An antibody Fv against a DUF6948 domain protein

The target is a DUF6948 domain-containing protein from the Terrabacteria group, and the sequence used may be just one domain of it.

Target sequence: MIDLKGKKVIARGINSGVFFGTLVDKNGQEVELKECRNIWNWTGATNLNEMAKSGIKDIENSKISVKVDSLILTDICEIIPCTEKSIKIIEGAPEWKC

Starting Fv: VH: EVQLQESGPSLVKPSQTLSLTCSVTGDSFSADSASWIRKFPGNKLEYMGYILYAESTYYHPSLKSRISITRDTSKNQHYLQLSSVTTEDTATYYCANYLPYYWGEGTLVTVSA VL: DIVLTQSPATLSVTPGDSVSLSCRASQSVEFFLHWYQQKSHESPRLLIKYASQRHSGIPSRFSGSGSGTDFTLSINSVETEDFGMYFCQQLYDDPFTFGGGTKLEIK

The site combines the target's C-terminal helix and tail, from K85 to E95, with the stretch from S54 to E60, plus R37 and K67. In the starting design, heavy-chain CDR-H1 and CDR-H2 sit around target E91, G92 and the tail, while CDR-H3 reaches G92, I59 and E60. The light chain faces a lysine-rich surface that includes K57, K85 and K88.

Numbering is sequential along each chain. Residues labelled heavy-chain or light-chain are the binder's, and all others are the target's. Every structure and binding change described here is a computational prediction, with no experiment behind it. Each variant is made from, and compared with, the best design so far, called the working design.

Variant 1. Heavy-chain L52F and Y53N change neighbouring CDR-H2 residues. The leucine packs against E91 and G92, while the tyrosine lies against R37, K67 and E95 and hydrogen-bonds to E95 and the backbones of K67 and E91. Predicted binding is greatly reduced, and no reliable pose emerges. Either the added bulk or the loss of the tyrosine ring could be responsible.

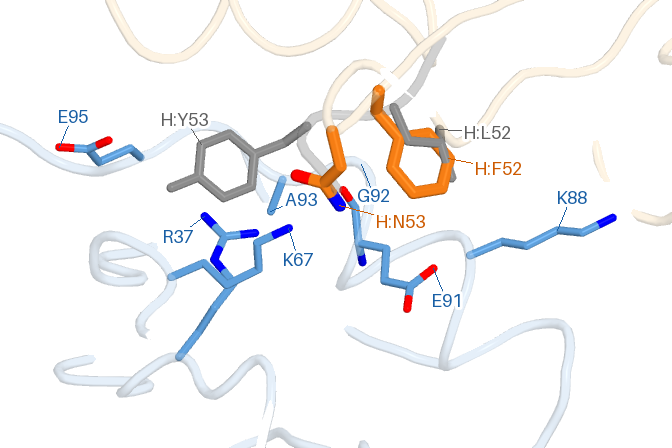
Heavy-chain L52F and Y53N laid onto the earlier pose near R37, K67, E91, G92 and E95, with old side chains gray, new ones orange and target residues blue. In every panel, a dashed line is a polar contact in that particular model; the text counts only contacts that most of the models share.

Variant 2. Light-chain F96D replaces a CDR-L3 phenylalanine that has no consistent target contact. Predicted binding is improved. The aspartate forms a salt bridge with K88, already the partner of light-chain D94, and this added charge pairing probably explains the gain. Heavy-chain Y50 now packs against K88 and heavy-chain F29 against I59 and A93, although heavy-chain D32 and Y53 lose their hydrogen bonds to E95. This becomes the working design.

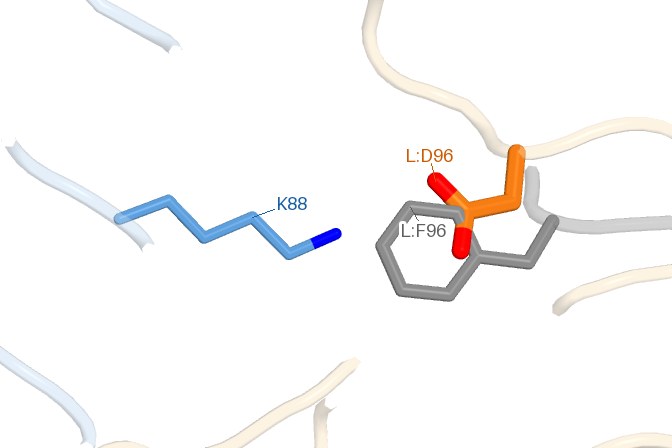
Light-chain F96D beside target K88.

Variant 3. Heavy-chain L52F is paired with A54S. The leucine rests against K88, E91 and G92, and the alanine packs on E91 and hydrogen-bonds through its backbone to K67 and E91. The predicted effect is strongly negative. The phenylalanine keeps the leucine's partners, but the serine only grazes K67 and E91, and heavy-chain Y53 and S56 lose hydrogen bonds to E91. The pair appears to unseat CDR-H2 and is dropped.

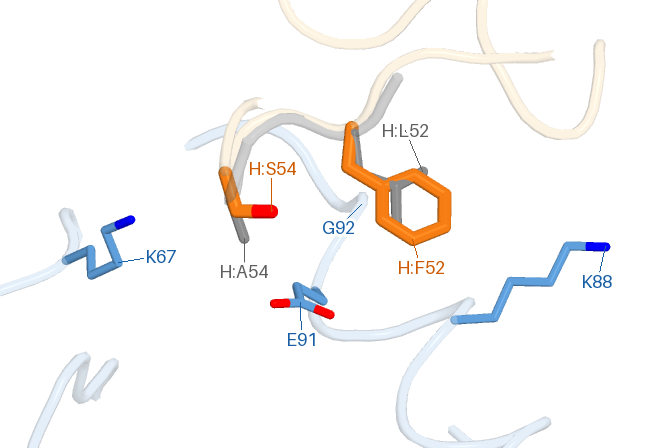
Heavy-chain L52F and A54S with target K67, K88, E91 and G92.

Variant 4. Heavy-chain L52F is made alone, at the leucine that meets K88, E91 and G92. Predicted binding falls sharply, and the complex has no dependable pose. This substitution is therefore enough to account for the results of variants 1 and 3. A rigid ring probably does not fit where the loop approaches the helix so closely.

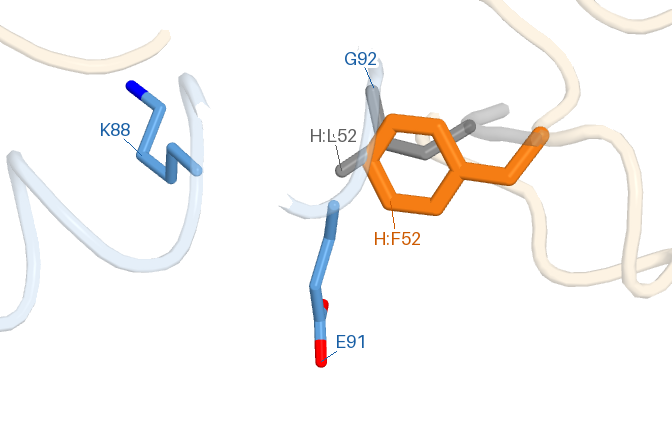
Heavy-chain L52F near target K88, E91 and G92.

Variant 5. Heavy-chain S33T and L52M alter the same leucine and a CDR-H1 serine that packs against G92 and hydrogen-bonds to its backbone. The predicted effect is again strongly negative, with no trustworthy pose. Glycine lets a partner come very near, so threonine's extra methyl or methionine's longer chain may upset the fit, but their effects cannot be separated.

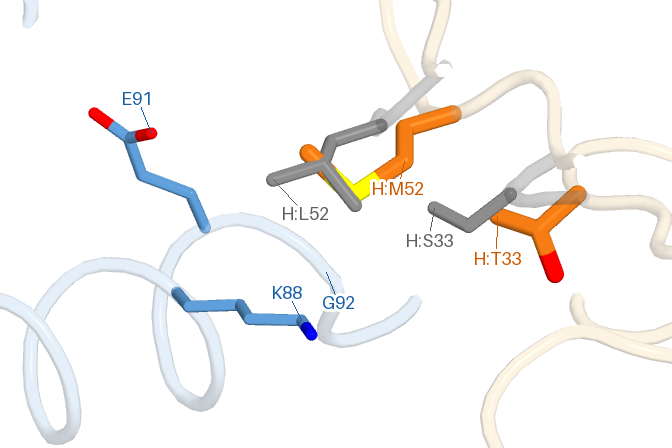
Heavy-chain S33T and L52M around target K88, E91 and G92.

Variant 6. Light-chain V29I enlarges a CDR-L1 residue that makes no lasting contact with the target. Predicted binding is essentially unchanged. The isoleucine does not engage the target either, and the valine stays.

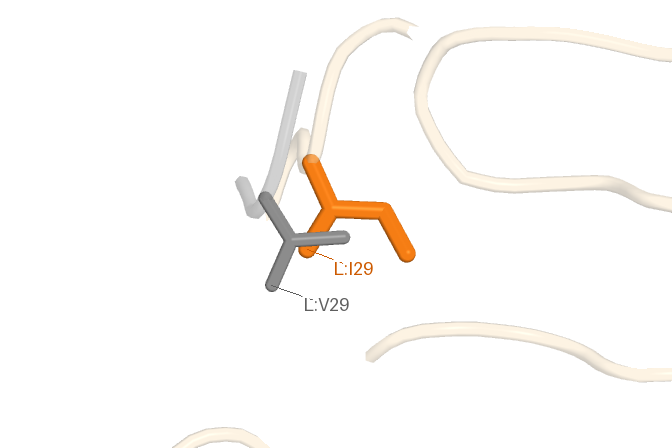
Light-chain V29I, with no target residue near enough to draw.

Variant 7. Heavy-chain A31G removes a CDR-H1 methyl group that has no regular target partner. The predicted effect is neutral. The glycine makes no contact itself, while heavy-chain Y53 regains its contacts with K67 and E95 and heavy-chain F29 leaves A93. These shifts bring no net benefit, so the alanine is retained.

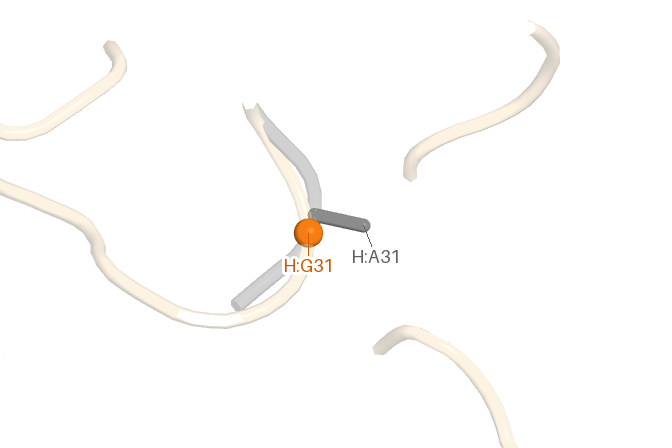
Heavy-chain A31G, with no target residue in range.

Variant 8. Light-chain F32W enlarges a CDR-L1 ring that packs against S54 and K85. Predicted binding stays about the same. Tryptophan keeps those contacts and also reaches I89, which suggests there is room here but little reward for filling it. The working design keeps phenylalanine.

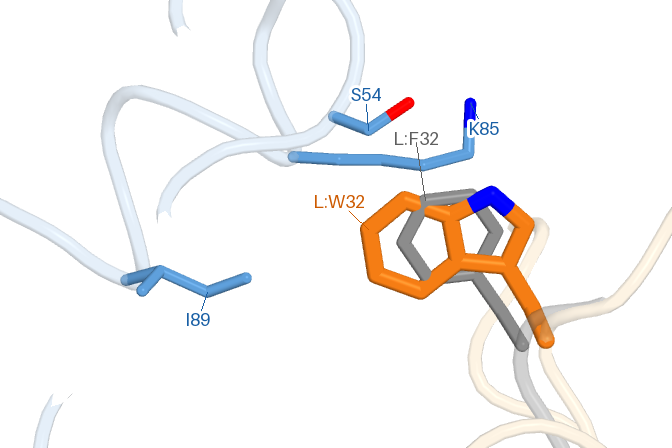
Light-chain F32W with target S54, K85 and I89.

Variant 9. Light-chain F32G removes that same side chain from S54 and K85. Predicted binding is greatly reduced, and no convincing pose is found. Since phenylalanine and tryptophan both serve, the position probably needs a broad surface against the target, such as a ring provides along the hydrocarbon part of a lysine. Glycine may also loosen the loop.

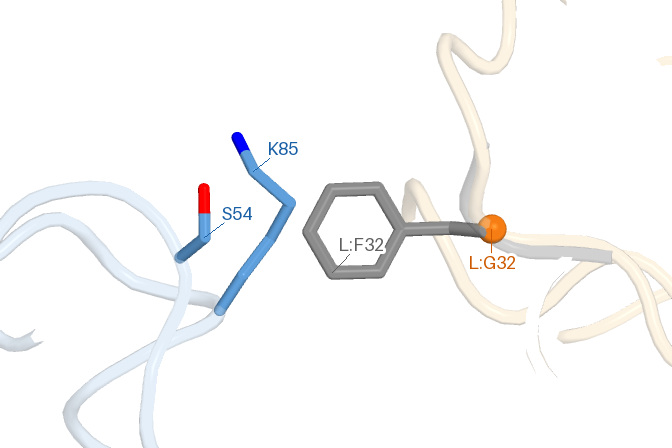
Light-chain F32G laid onto the earlier pose beside target S54 and K85.

Variant 10. Heavy-chain L99Y replaces a CDR-H3 leucine that packs against I59. The predicted effect is negative. The tyrosine keeps I59, adds packing on I89 and G92, and hydrogen-bonds to the backbones of I89, G92 and A93. Light-chain K49 also gains salt bridges to D58 and E60. However, heavy-chain Y50 loses K88, heavy-chain S56 its hydrogen bond to E91, and heavy-chain F29 its contact with A93. The larger ring may disturb the seating of CDR-H2, though the contacts do not clearly explain the result. Leucine stays.

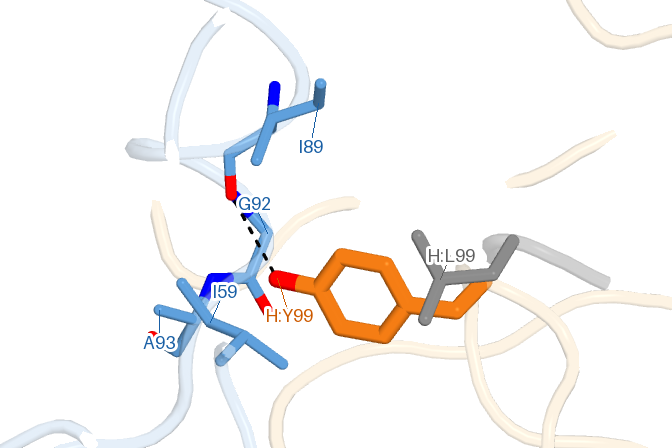
Heavy-chain L99Y among target I59, I89, G92 and A93.

Variant 11. Heavy-chain S30I and A54S are made together. The CDR-H1 serine has no stable target contact, and the alanine lies against E91, with backbone hydrogen bonds to E91 and K67. Predicted binding is improved. The isoleucine stays clear of the target, while the new serine keeps the backbone bond to E91, gives up the one to K67 and adds a side-chain hydrogen bond to E91. Heavy-chain Y53 moves off A93 and P94 and recovers K67 and E95.

A small hydroxyl suits a nearby glutamate, and the serine's poor contact in variant 3 probably reflects the accompanying heavy-chain L52F. Neither of the present substitutions is tested alone, so the gain belongs to the pair, and both enter the working design.

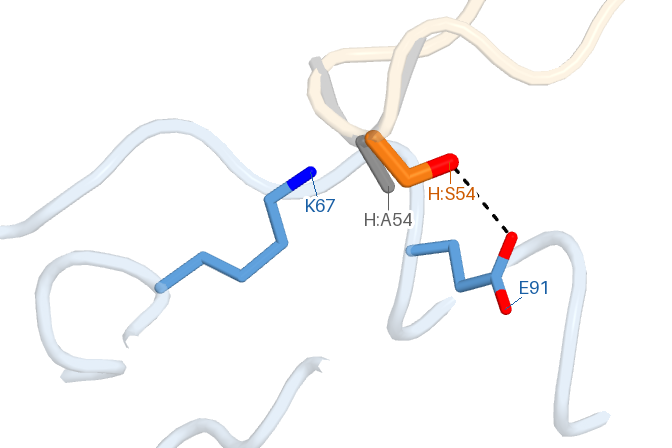
Heavy-chain A54S with target K67 and E91.

Variant 12. Heavy-chain A31G is tried in the updated working design, where the alanine still has no regular target contact. Predicted binding is about level. Glycine likewise engages nothing and is not carried forward.

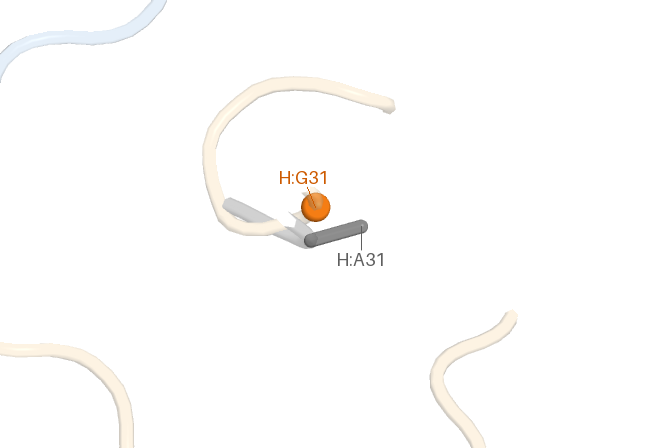
Heavy-chain A31G, with no target residue close enough to show.

Variant 13. Heavy-chain D32Y replaces a CDR-H1 aspartate that touched P94 and E95 at the start but no longer holds a target contact. The predicted effect is neutral. The tyrosine finds no lasting partner despite its greater reach, and the aspartate remains.

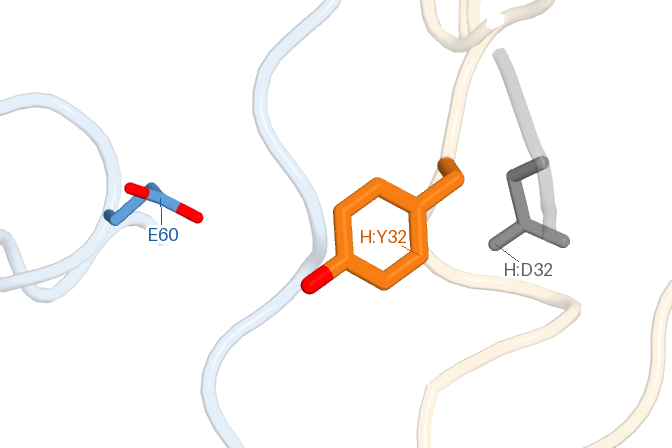
Heavy-chain D32Y near target E60.

Variant 14. Light-chain V29I is repeated in this background, with the valine still making no consistent contact. Predicted binding is effectively unchanged. Isoleucine adds nothing at the interface, probably because this position mainly supports its own loop, and it is not adopted.

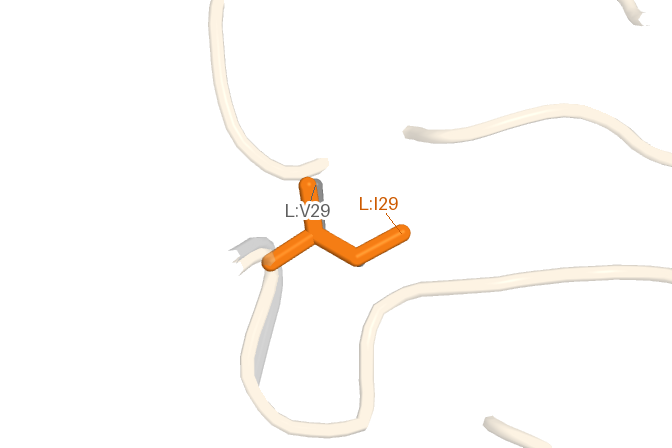
Light-chain V29I, shown without any target residue in range.

Variant 15. Light-chain F31D replaces a CDR-L1 phenylalanine that initially packed against S54 and K57 but has no persistent contact in the working design. The predicted effect is positive. The aspartate forms a salt bridge with K57, and the neighbouring light-chain F32 now packs against that lysine too. As in variant 2, the likely benefit comes from trading an idle ring for a charge that complements the target. This becomes the working design.

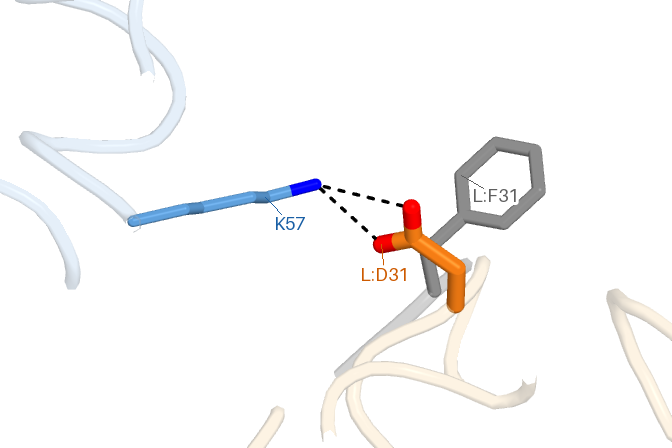
Light-chain F31D beside target K57.

Variant 16. Heavy-chain Y98F removes the hydroxyl from a CDR-H3 tyrosine that packs against I89 and G92 and hydrogen-bonds to the backbones of I89 and A93. Predicted binding is about the same. Phenylalanine loses the hydrogen bonds but keeps the packing and extends it to K88, so the ring appears to matter more than the hydroxyl. Tyrosine is kept.

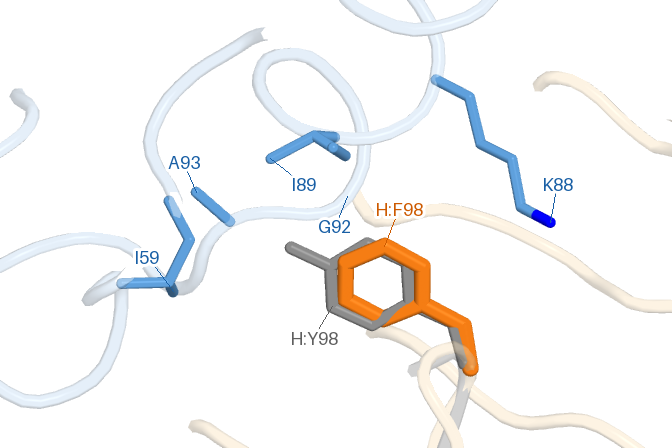
Heavy-chain Y98F with target I59, K88, I89, G92 and A93.

Variant 17. Heavy-chain Y102F alters a CDR-H3 tyrosine that packs against E60 and hydrogen-bonds to it. There is no appreciable change in predicted binding. The phenylalanine lets go of E60 and heavy-chain L99 leaves I59, while heavy-chain Y98 gains K88 and light-chain K49 pairs with D58. Either the E60 contact is worth little or these gains offset it. The working design stands.

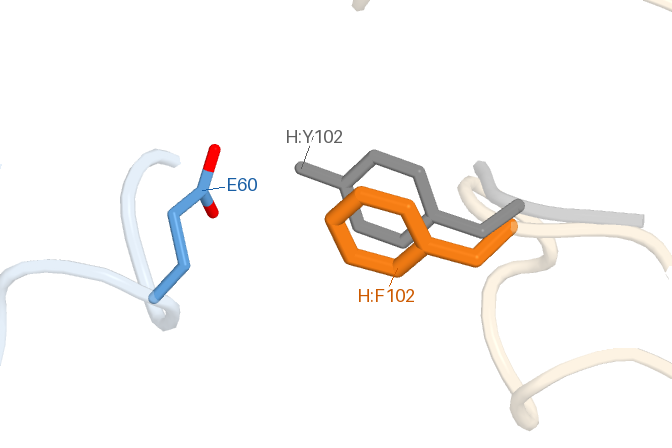
Heavy-chain Y102F near target E60.

Variant 18. Heavy-chain S33H and light-chain D94W replace the serine bonded to the G92 backbone and an aspartate paired with K88. Predicted binding is greatly reduced. Neither new residue holds a target contact and the pose shifts, with heavy-chain L52 leaving K88 and G92 and heavy-chain Y58 meeting E84. Histidine may be too large beside G92, and tryptophan cannot form the salt bridge, but the share of each is unknown. Both are discarded.

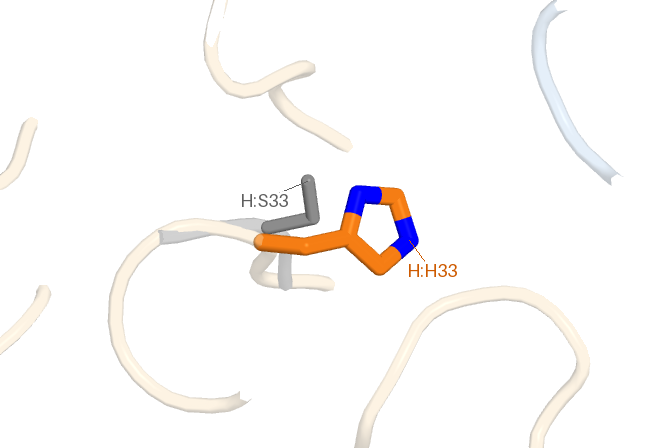
Heavy-chain S33H, with the old binder laid onto the new pose and no target residue near enough to draw.

The best design overall is variant 15, which carries heavy-chain S30I and A54S and light-chain F31D and F96D. Its predicted binding is greatly improved over the start, and its interface is modelled with confidence.

Final Fv: VH: EVQLQESGPSLVKPSQTLSLTCSVTGDSFIADSASWIRKFPGNKLEYMGYILYSESTYYHPSLKSRISITRDTSKNQHYLQLSSVTTEDTATYYCANYLPYYWGEGTLVTVSA VL: DIVLTQSPATLSVTPGDSVSLSCRASQSVEDFLHWYQQKSHESPRLLIKYASQRHSGIPSRFSGSGSGTDFTLSINSVETEDFGMYFCQQLYDDPDTFGGGTKLEIK

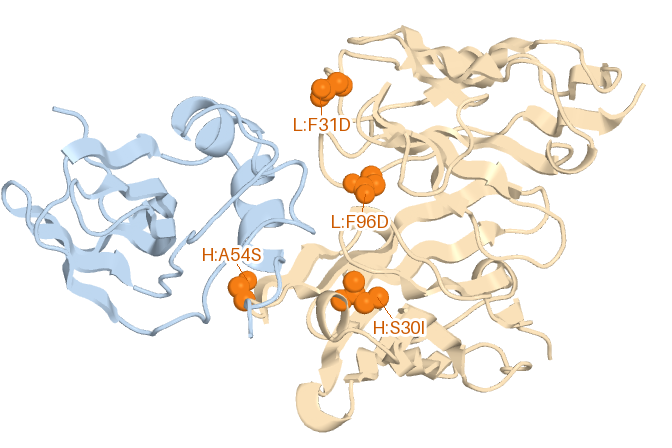
The whole final complex, with the target pale blue, the binder pale orange and side chains that differ from the start as orange spheres.

The predictions favor acidic side chains opposite the target's lysines: aspartate at light-chain 31 for K57, and at light-chain 94 and 96 for K88. They also favor an aromatic at light-chain 32, against S54 and K85, where phenylalanine suffices and glycine should be avoided.

Around E91 and G92, they favor a close fit from modest side chains, with serine at heavy-chain 33 and leucine at heavy-chain 52. Every variant that changes either has much weaker predicted binding, although only heavy-chain L52F is tested alone. Serine at heavy-chain 54 adds a hydrogen bond to E91 and is favored in combination with isoleucine at heavy-chain 30. Heavy-chain Y53 spans R37, K67 and E95 and is reasonable to keep, though its contribution is never isolated.

In CDR-H3, either tyrosine or phenylalanine at heavy-chain 98 covers I89 and G92, and leucine is preferred to tyrosine at heavy-chain 99, beside I59. The hydroxyls at heavy-chain 98 and 102 each appear dispensable, and the substitutions tried at heavy-chain 31 and 32 and light-chain 29 offer nothing. Overall, the predictions favor matching the lysines with negative charge while avoiding extra bulk near G92, even when that bulk makes new contacts.